The target is the bacterial ribosome-associated translation inhibitor RaiA: MMTHAITGKNIDLGPTFHQYIETELIKLKEKYHLKDIDAHVIFEKAPHHKFHMHIIFPINKTHILKAHSEHSEAYQSAHDAFTQMGRNIQRYKRRLHDHHKHHDNHKFPRKDQTLSA

The starting binder is a nanobody, numbered sequentially along its chain: EVQLLESGGGLVQPGGSLRLSCAASGRSASDASLGWFRQAPGKGREFVATISLTGSWTYYGDSVKGRFTISRDNSKNTAYLQMNSLRAEDTAVYYCAAKIVTPPGPGPPLPKYYWGQGTQVTVSS

This is the structural model for those sequences.
Amino acid sequence: MMTHAITGKNIDLGPTFHQYIETELIKLKEKYHLKDIDAHVIFEKAPHHKFHMHIIFPINKTHILKAHSEHSEAYQSAHDAFTQMGRNIQRYKRRLHDHHKHHDNHKFPRKDQTLSA
Amino acid sequence: EVQLLESGGGLVQPGGSLRLSCAASGRSASDASLGWFRQAPGKGREFVATISLTGSWTYYGDSVKGRFTISRDNSKNTAYLQMNSLRAEDTAVYYCAAKIVTPPGPGPPLPKYYWGQGTQVTVSS
Repeated sequence: MMTHAITGKNIDLGPTFHQYIETELIKLKEKYHLKDIDAHVIFEKAPHHKFHMHIIFPINKTHILKAHSEHSEAYQSAHDAFTQMGRNIQRYKRRLHDHHKHHDNHKFPRKDQTLSA
Repeated sequence: EVQLLESGGGLVQPGGSLRLSCAASGRSASDASLGWFRQAPGKGREFVATISLTGSWTYYGDSVKGRFTISRDNSKNTAYLQMNSLRAEDTAVYYCAAKIVTPPGPGPPLPKYYWGQGTQVTVSS
């Protein structure tokens, strides 16, 4: 299940840009095998021909991942924000995976502590 | 690849209503936004309406805003166009369109369109 809100600030988002954002969110869901997402994407036109994108991505009930970008070109700003979000998701999933692998086999770091040793 | 099948066209009196359907199938059908374009005799293709992949966002051409409503049923990959308060100038062949945008990059995405065969809508007094 994917729910999302896409908000333009000081800019009207067209159907192609909206579809771009939806496609990027679906790609993240599929690449990282996320079961449910509830994302909020804010795209803002700021002074001096700057575009900001903020992505608020609750990865689960207790963790929210955030990404932000700024660029003078709208699609580059969007690309940068989604690239950062992908890295944030990957980093989170690696930390979660490592904790699961070490929890049952390594209650303490192995360096100075061996089981029954 | 997306394949589109339109239905629901026909003859109707001015002020009447019709509902068009567009069933999408194929490998990429769930990755496509769905929409409608129309072409009257001797005119270019005119944008009518589009609905996003999830159904959360809709967009209408100025000539149909307030009279037409687009919706979709994602369990069937089917889009619907409810056409109310029809006028003679709505007479056209209505084409379902599926749009897939290219993978993201720094530039604007390059959309790829898939088209149905068209269904005739005739509004005659």

The site centers on a RaiA helix bearing P15, T16, H18, Q19, Y20, E22, E24, I26 and K27, with H4 on a strand and Y75 on another helix. The binder's CDR2 gathers around target E22 and P15, while CDR3 reaches T16, Q19, Y20 and Y75. All structures and binding outcomes here are computed, and none comes from an experiment. Each variant is compared with the reference, the best design up to that point.

Predicted affinity after T54N, S56T and P108H stands below that of the starting reference. In CDR2, T54 and S56 originally hydrogen-bond to target E22 and contact H4, while P108 in CDR3 rests on target Y75. The variant has no reliable pose, and the loss cannot be assigned to any one change.

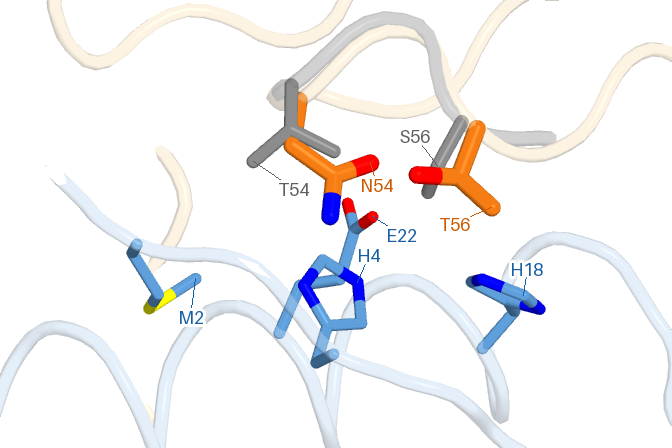
T54N and S56T laid onto the earlier pose near target H4 and E22, with old side chains gray, new ones orange and target residues blue. Only one of the repeated predictions is pictured each time, with dashes for its possible hydrogen bonds; the description keeps to bonds found in a majority of the models.

Against the target, A32L, L53I and P104T make for a worse predicted binder. In the reference, A32 in CDR1 grazes target Q19, L53 lies against E22 and I26, and P104 against Y20, E24 and K27. Again the pose is uncertain, leaving the cause unresolved.

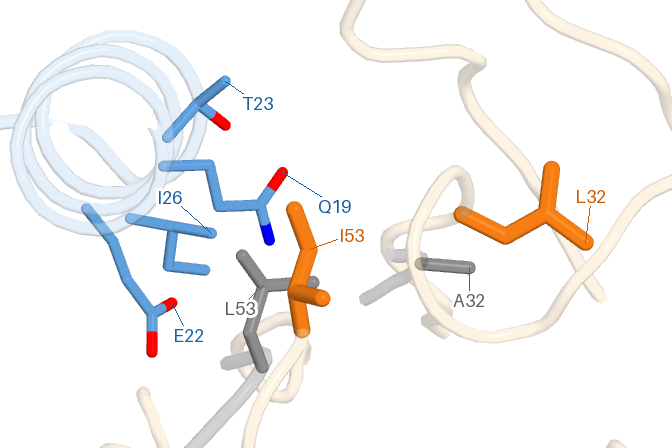
L53I and A32L with target Q19, E22, T23 and I26.

T54Q alone pushes predicted binding downward. The binder's threonine packs against target H4 while hydrogen-bonding to E22. Glutamine can also donate hydrogen bonds, but it yields no dependable pose, perhaps because its longer side chain overshoots such close partners.

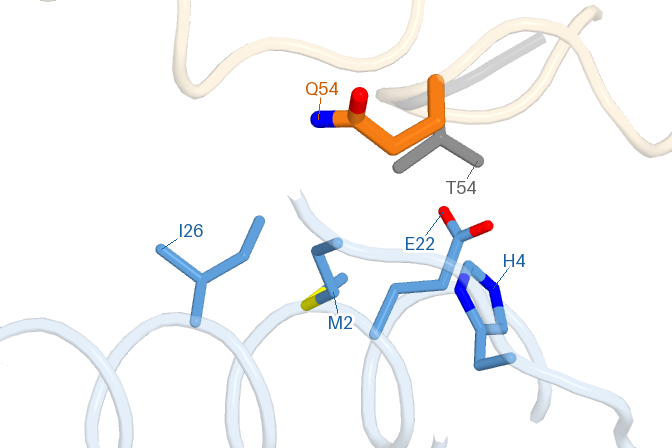
T54Q laid onto the earlier pose near target H4, E22 and I26.

After P108T, the computed affinity is lower, and the binder cannot be placed with confidence. Proline stacks well against aromatic rings such as target Y75 and also restrains its own backbone. Threonine probably gives up some of both advantages.

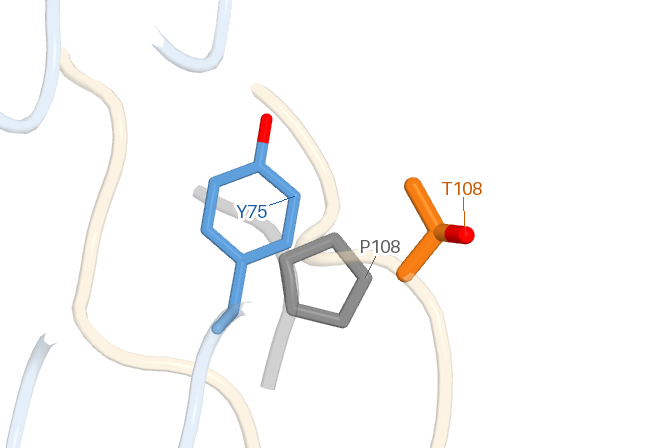
P108T with target Y75.

The S52G form of the binder is predicted to grip the target far more tightly. Glycine surrenders this CDR2 serine's hydrogen bond to target E22, but binder W57 now bonds to E22 instead, and both L53 and W57 pack against Q19. Binder P104 loses its contact with Y20. Removing a side chain seems to let its neighbors settle onto the helix, which can be worth more than the bond it made. This variant becomes the reference.

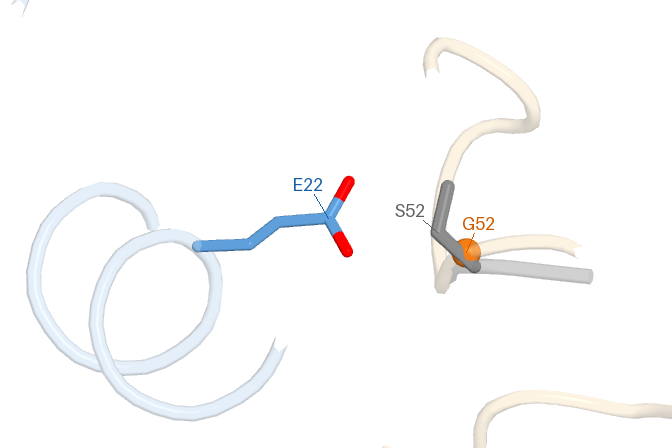
S52G with target E22.

Predicted affinity after K99Q stands far below that of the reference. The CDR3 lysine hydrogen-bonds to target T16 and, through its backbone, to Q19. No reliable pose emerges with glutamine, suggesting that this position helps to anchor the loop.

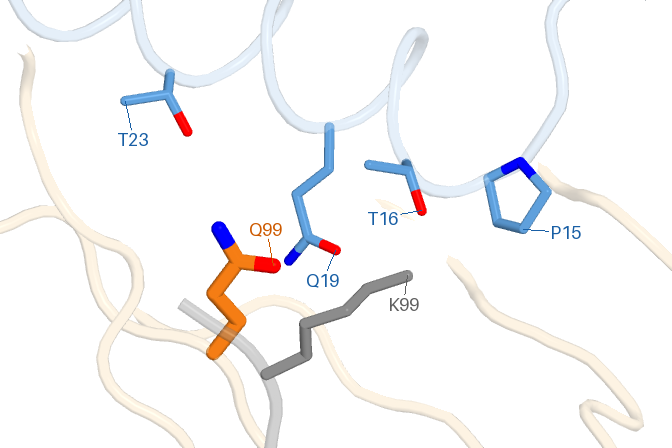
K99Q with target P15, T16, Q19 and T23.

T50S makes for a worse binder in the prediction. Both threonine and serine at this CDR2 position merely brush target P15, so the contacts do not explain the loss.

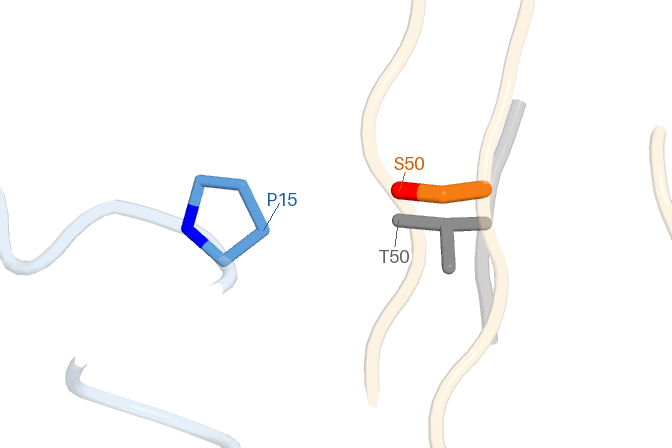
T50S with target P15.

Together, D31S, L53I and P111I push modelled binding upward. Position 31 in CDR1 only skims target Q19, before and after. I53 keeps leucine's backbone hydrogen bond to E22 and its packing on E22 and I26, though not on Q19. In CDR3, I111 packs against target T16, where proline had no steady contact. Elsewhere, binder S56 gains packing on H4 and P108 loses it on Y75. The T16 contact may help, but the credit belongs to the set, and all three changes pass into the new reference.

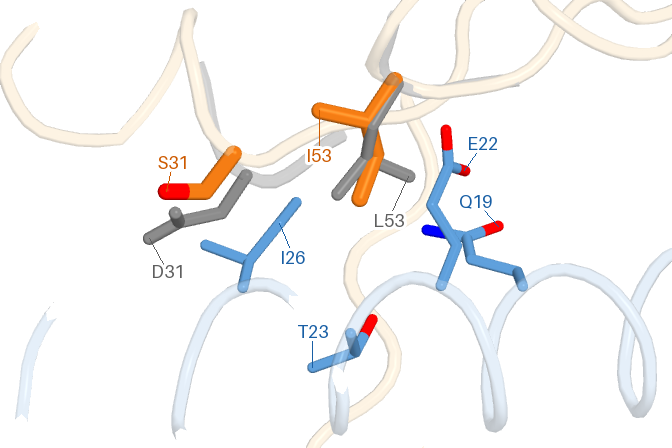
L53I and D31S with target Q19, E22, T23 and I26.

After G105N, the expected affinity is about the same. The CDR3 glycine lightly touches target Y20 and H79, while asparagine finds no lasting partner, and neighboring P106 loses its packing on H79. These contacts appear to matter little, and the reference stays.

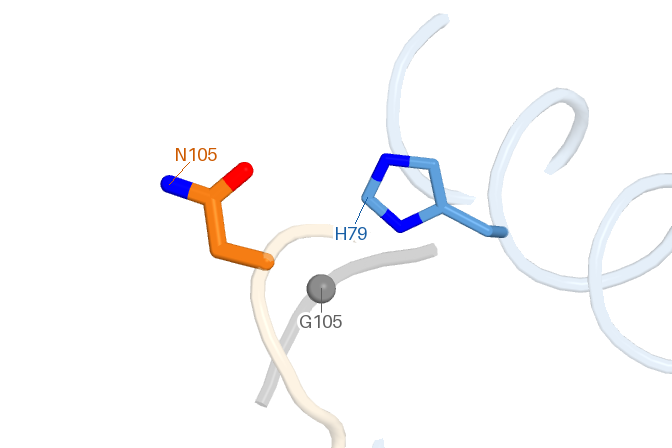
G105N with target H79.

The form carrying Y59G, K99R and P109L is predicted to grip the target far less tightly. In the reference, Y59 in CDR2 covers target G14, P15 and H18, K99 holds T16 and Q19, and P109 in CDR3 lies against Y20 and Y75. Disturbing all three leaves no credible pose, and their individual costs cannot be separated.

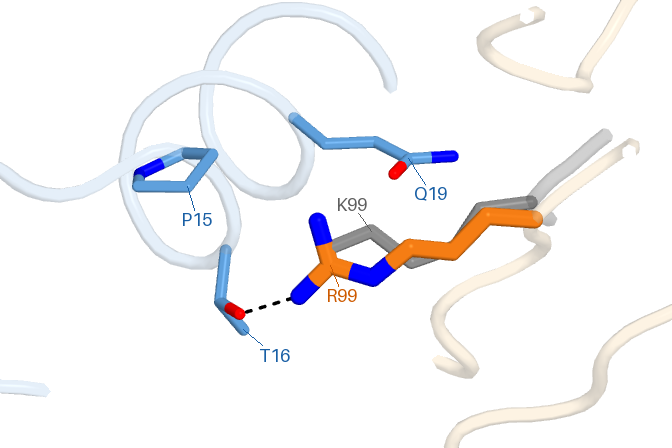
K99R with target P15, T16 and Q19.

Computed affinity after S33Y, I53L and G105Y stands far below that of the reference. In CDR1, S33 simply hydrogen-bonds to target Q19, whereas tyrosine bonds to the Q19 backbone, E22 and T23. Y105 gains packing on H79. However, L53 keeps only the backbone bond to E22, binder T54 loses its H4 packing and its backbone bond to E22, and S56 loses its bond to H4. The bulky Y33 may be displacing CDR2, though it is not tested alone. New contacts evidently need not repay the loss of established ones.

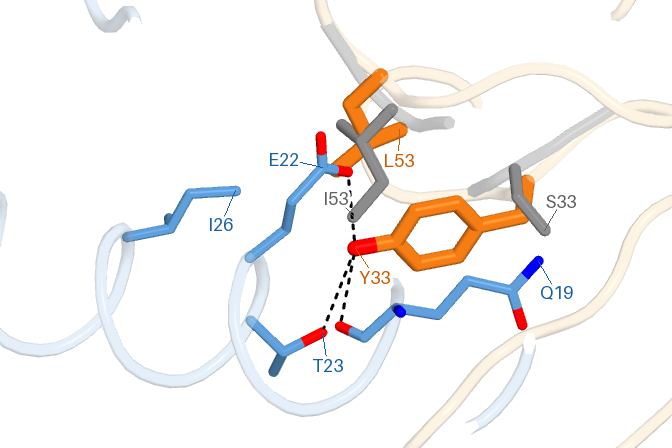
I53L and S33Y with target Q19, E22, T23 and I26.

G105H makes for an essentially unchanged binder in the prediction. Unlike glycine, histidine packs against target H79 and hydrogen-bonds to it, but binder P106 again loses its own contact there. One contact seems to replace another, and glycine is retained.

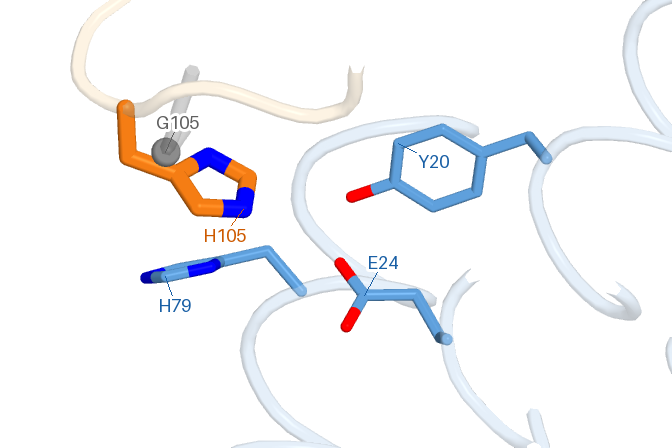
G105H with target Y20, E24 and H79.

Y59R pushes predicted binding sharply downward. The tyrosine packs across target G14, P15 and H18, and hydrogen-bonds to H18 and the G14 backbone. Arginine keeps only the P15 contact. Although binder I53 gains packing on Q19, T54 loses its backbone bond to E22 and S56 lets go of H4. A flat, rigid ring probably supports the whole CDR2 arrangement in a way that a flexible, charged chain cannot.

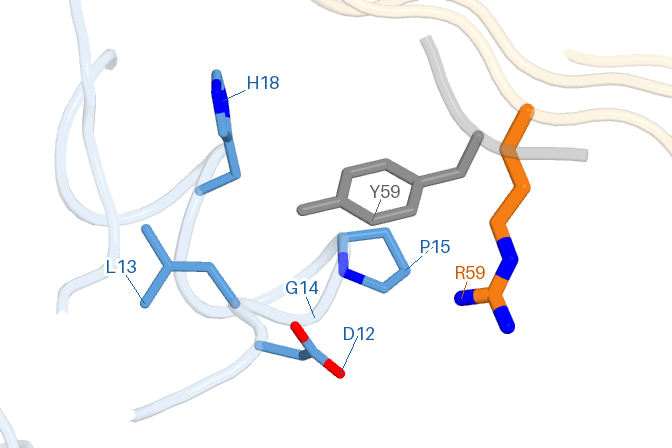
Y59R with target G14, P15 and H18.

After W57L, the modelled affinity is much lower. This CDR2 tryptophan spans target P15, H18, Q19 and E22, and hydrogen-bonds to E22. Leucine is also hydrophobic, but it offers neither the broad surface nor a side-chain hydrogen-bond donor, which likely explains why no convincing pose remains.

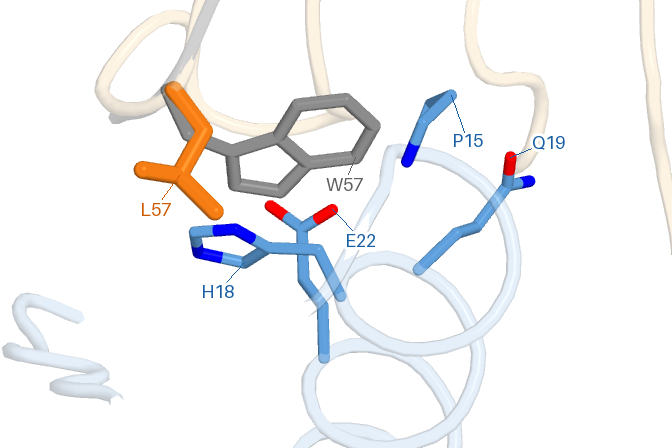
W57L laid onto the earlier pose near target P15, H18, Q19 and E22.

The P104R form is predicted to grip the target more tightly. By now P104 has no steady target contact, and arginine makes none either. The gains lie beside it, where binder G105 and P106 use their backbones to hydrogen-bond to target H79 and the Q76 backbone, respectively. Replacing proline may free CDR3 to adopt a better shape. This variant becomes the reference.

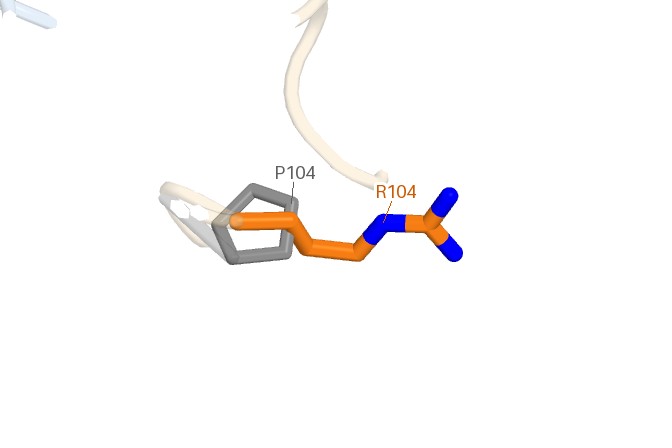
P104R, with no target residue close enough to be drawn.

Predicted affinity after I53L stands about level with that of the reference. Leucine preserves the packing on target Q19 and E22 and the backbone bond to E22, while the I26 contact and the bond from binder S56 to H4 lapse. Either hydrophobic isomer seems adequate in this setting, and isoleucine stays.

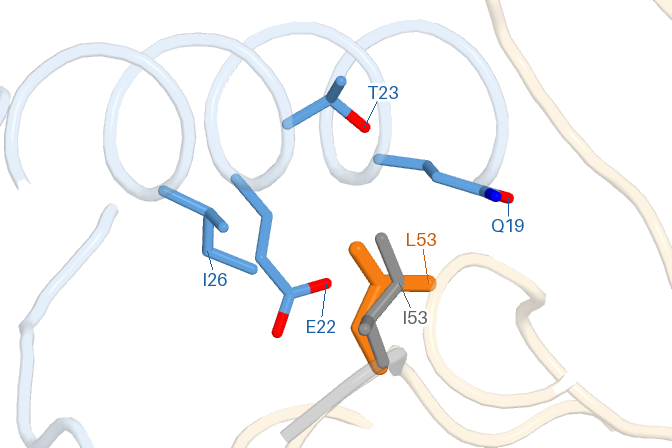
I53L with target Q19, E22, T23 and I26.

K99E makes for a worse predicted binder. Glutamate still hydrogen-bonds to target T16, but the backbone bond to Q19 disappears. Nearby, binder S33 trades its Q19 hydrogen bond for packing, I53 shifts contact from E22 toward Q19, and T54 exchanges its backbone bond to E22 for packing. Since neutral glutamine fared even worse in an earlier reference, charge alone is an unlikely explanation, and lysine's reach and geometry may matter too.

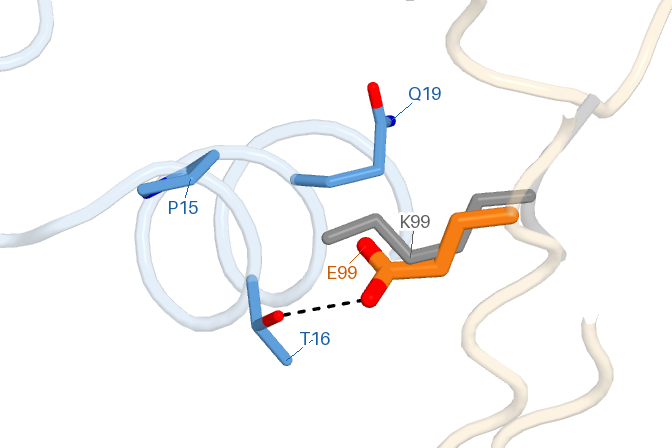
K99E with target P15, T16 and Q19.

The best design carries D31S, S52G, L53I, P104R and P111I. It has a confidently modelled interface and is predicted to bind far better than the start: EVQLLESGGGLVQPGGSLRLSCAASGRSASSASLGWFRQAPGKGREFVATIGITGSWTYYGDSVKGRFTISRDNSKNTAYLQMNSLRAEDTAVYYCAAKIVTPRGPGPPLIKYYWGQGTQVTVSS

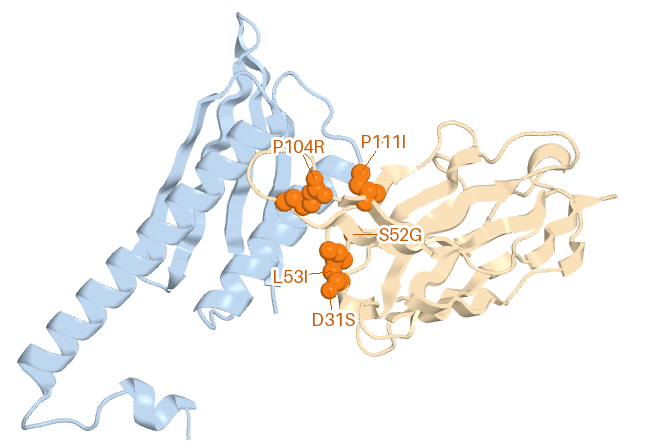
The whole final complex, with the target pale blue, the binder pale orange and side chains that differ from the start as orange spheres.

For this target, the predictions favor a CDR2 that sits closely against the helix from P15 to I26. That means large aromatics at binder W57 and Y59 to cover target P15 and H18, glycine at 52 to leave room, and isoleucine or leucine at 53. The small hydroxyl residues T54 and S56 suit the region around target H4 and E22, and threonine is preferred to serine at 50.

In CDR3, the predictions favor K99 for target T16 and Q19, and prolines at 108 and 109 against Y75 and Y20, although only P108 is tested alone. I111 adds packing on T16 as part of a favorable set. Arginine is preferred to proline at 104, apparently for the loop's shape, while 105 accepts glycine, asparagine or histidine. The changes to avoid are replacing the aromatics or K99, lengthening T54 and, less certainly, adding bulk at S33.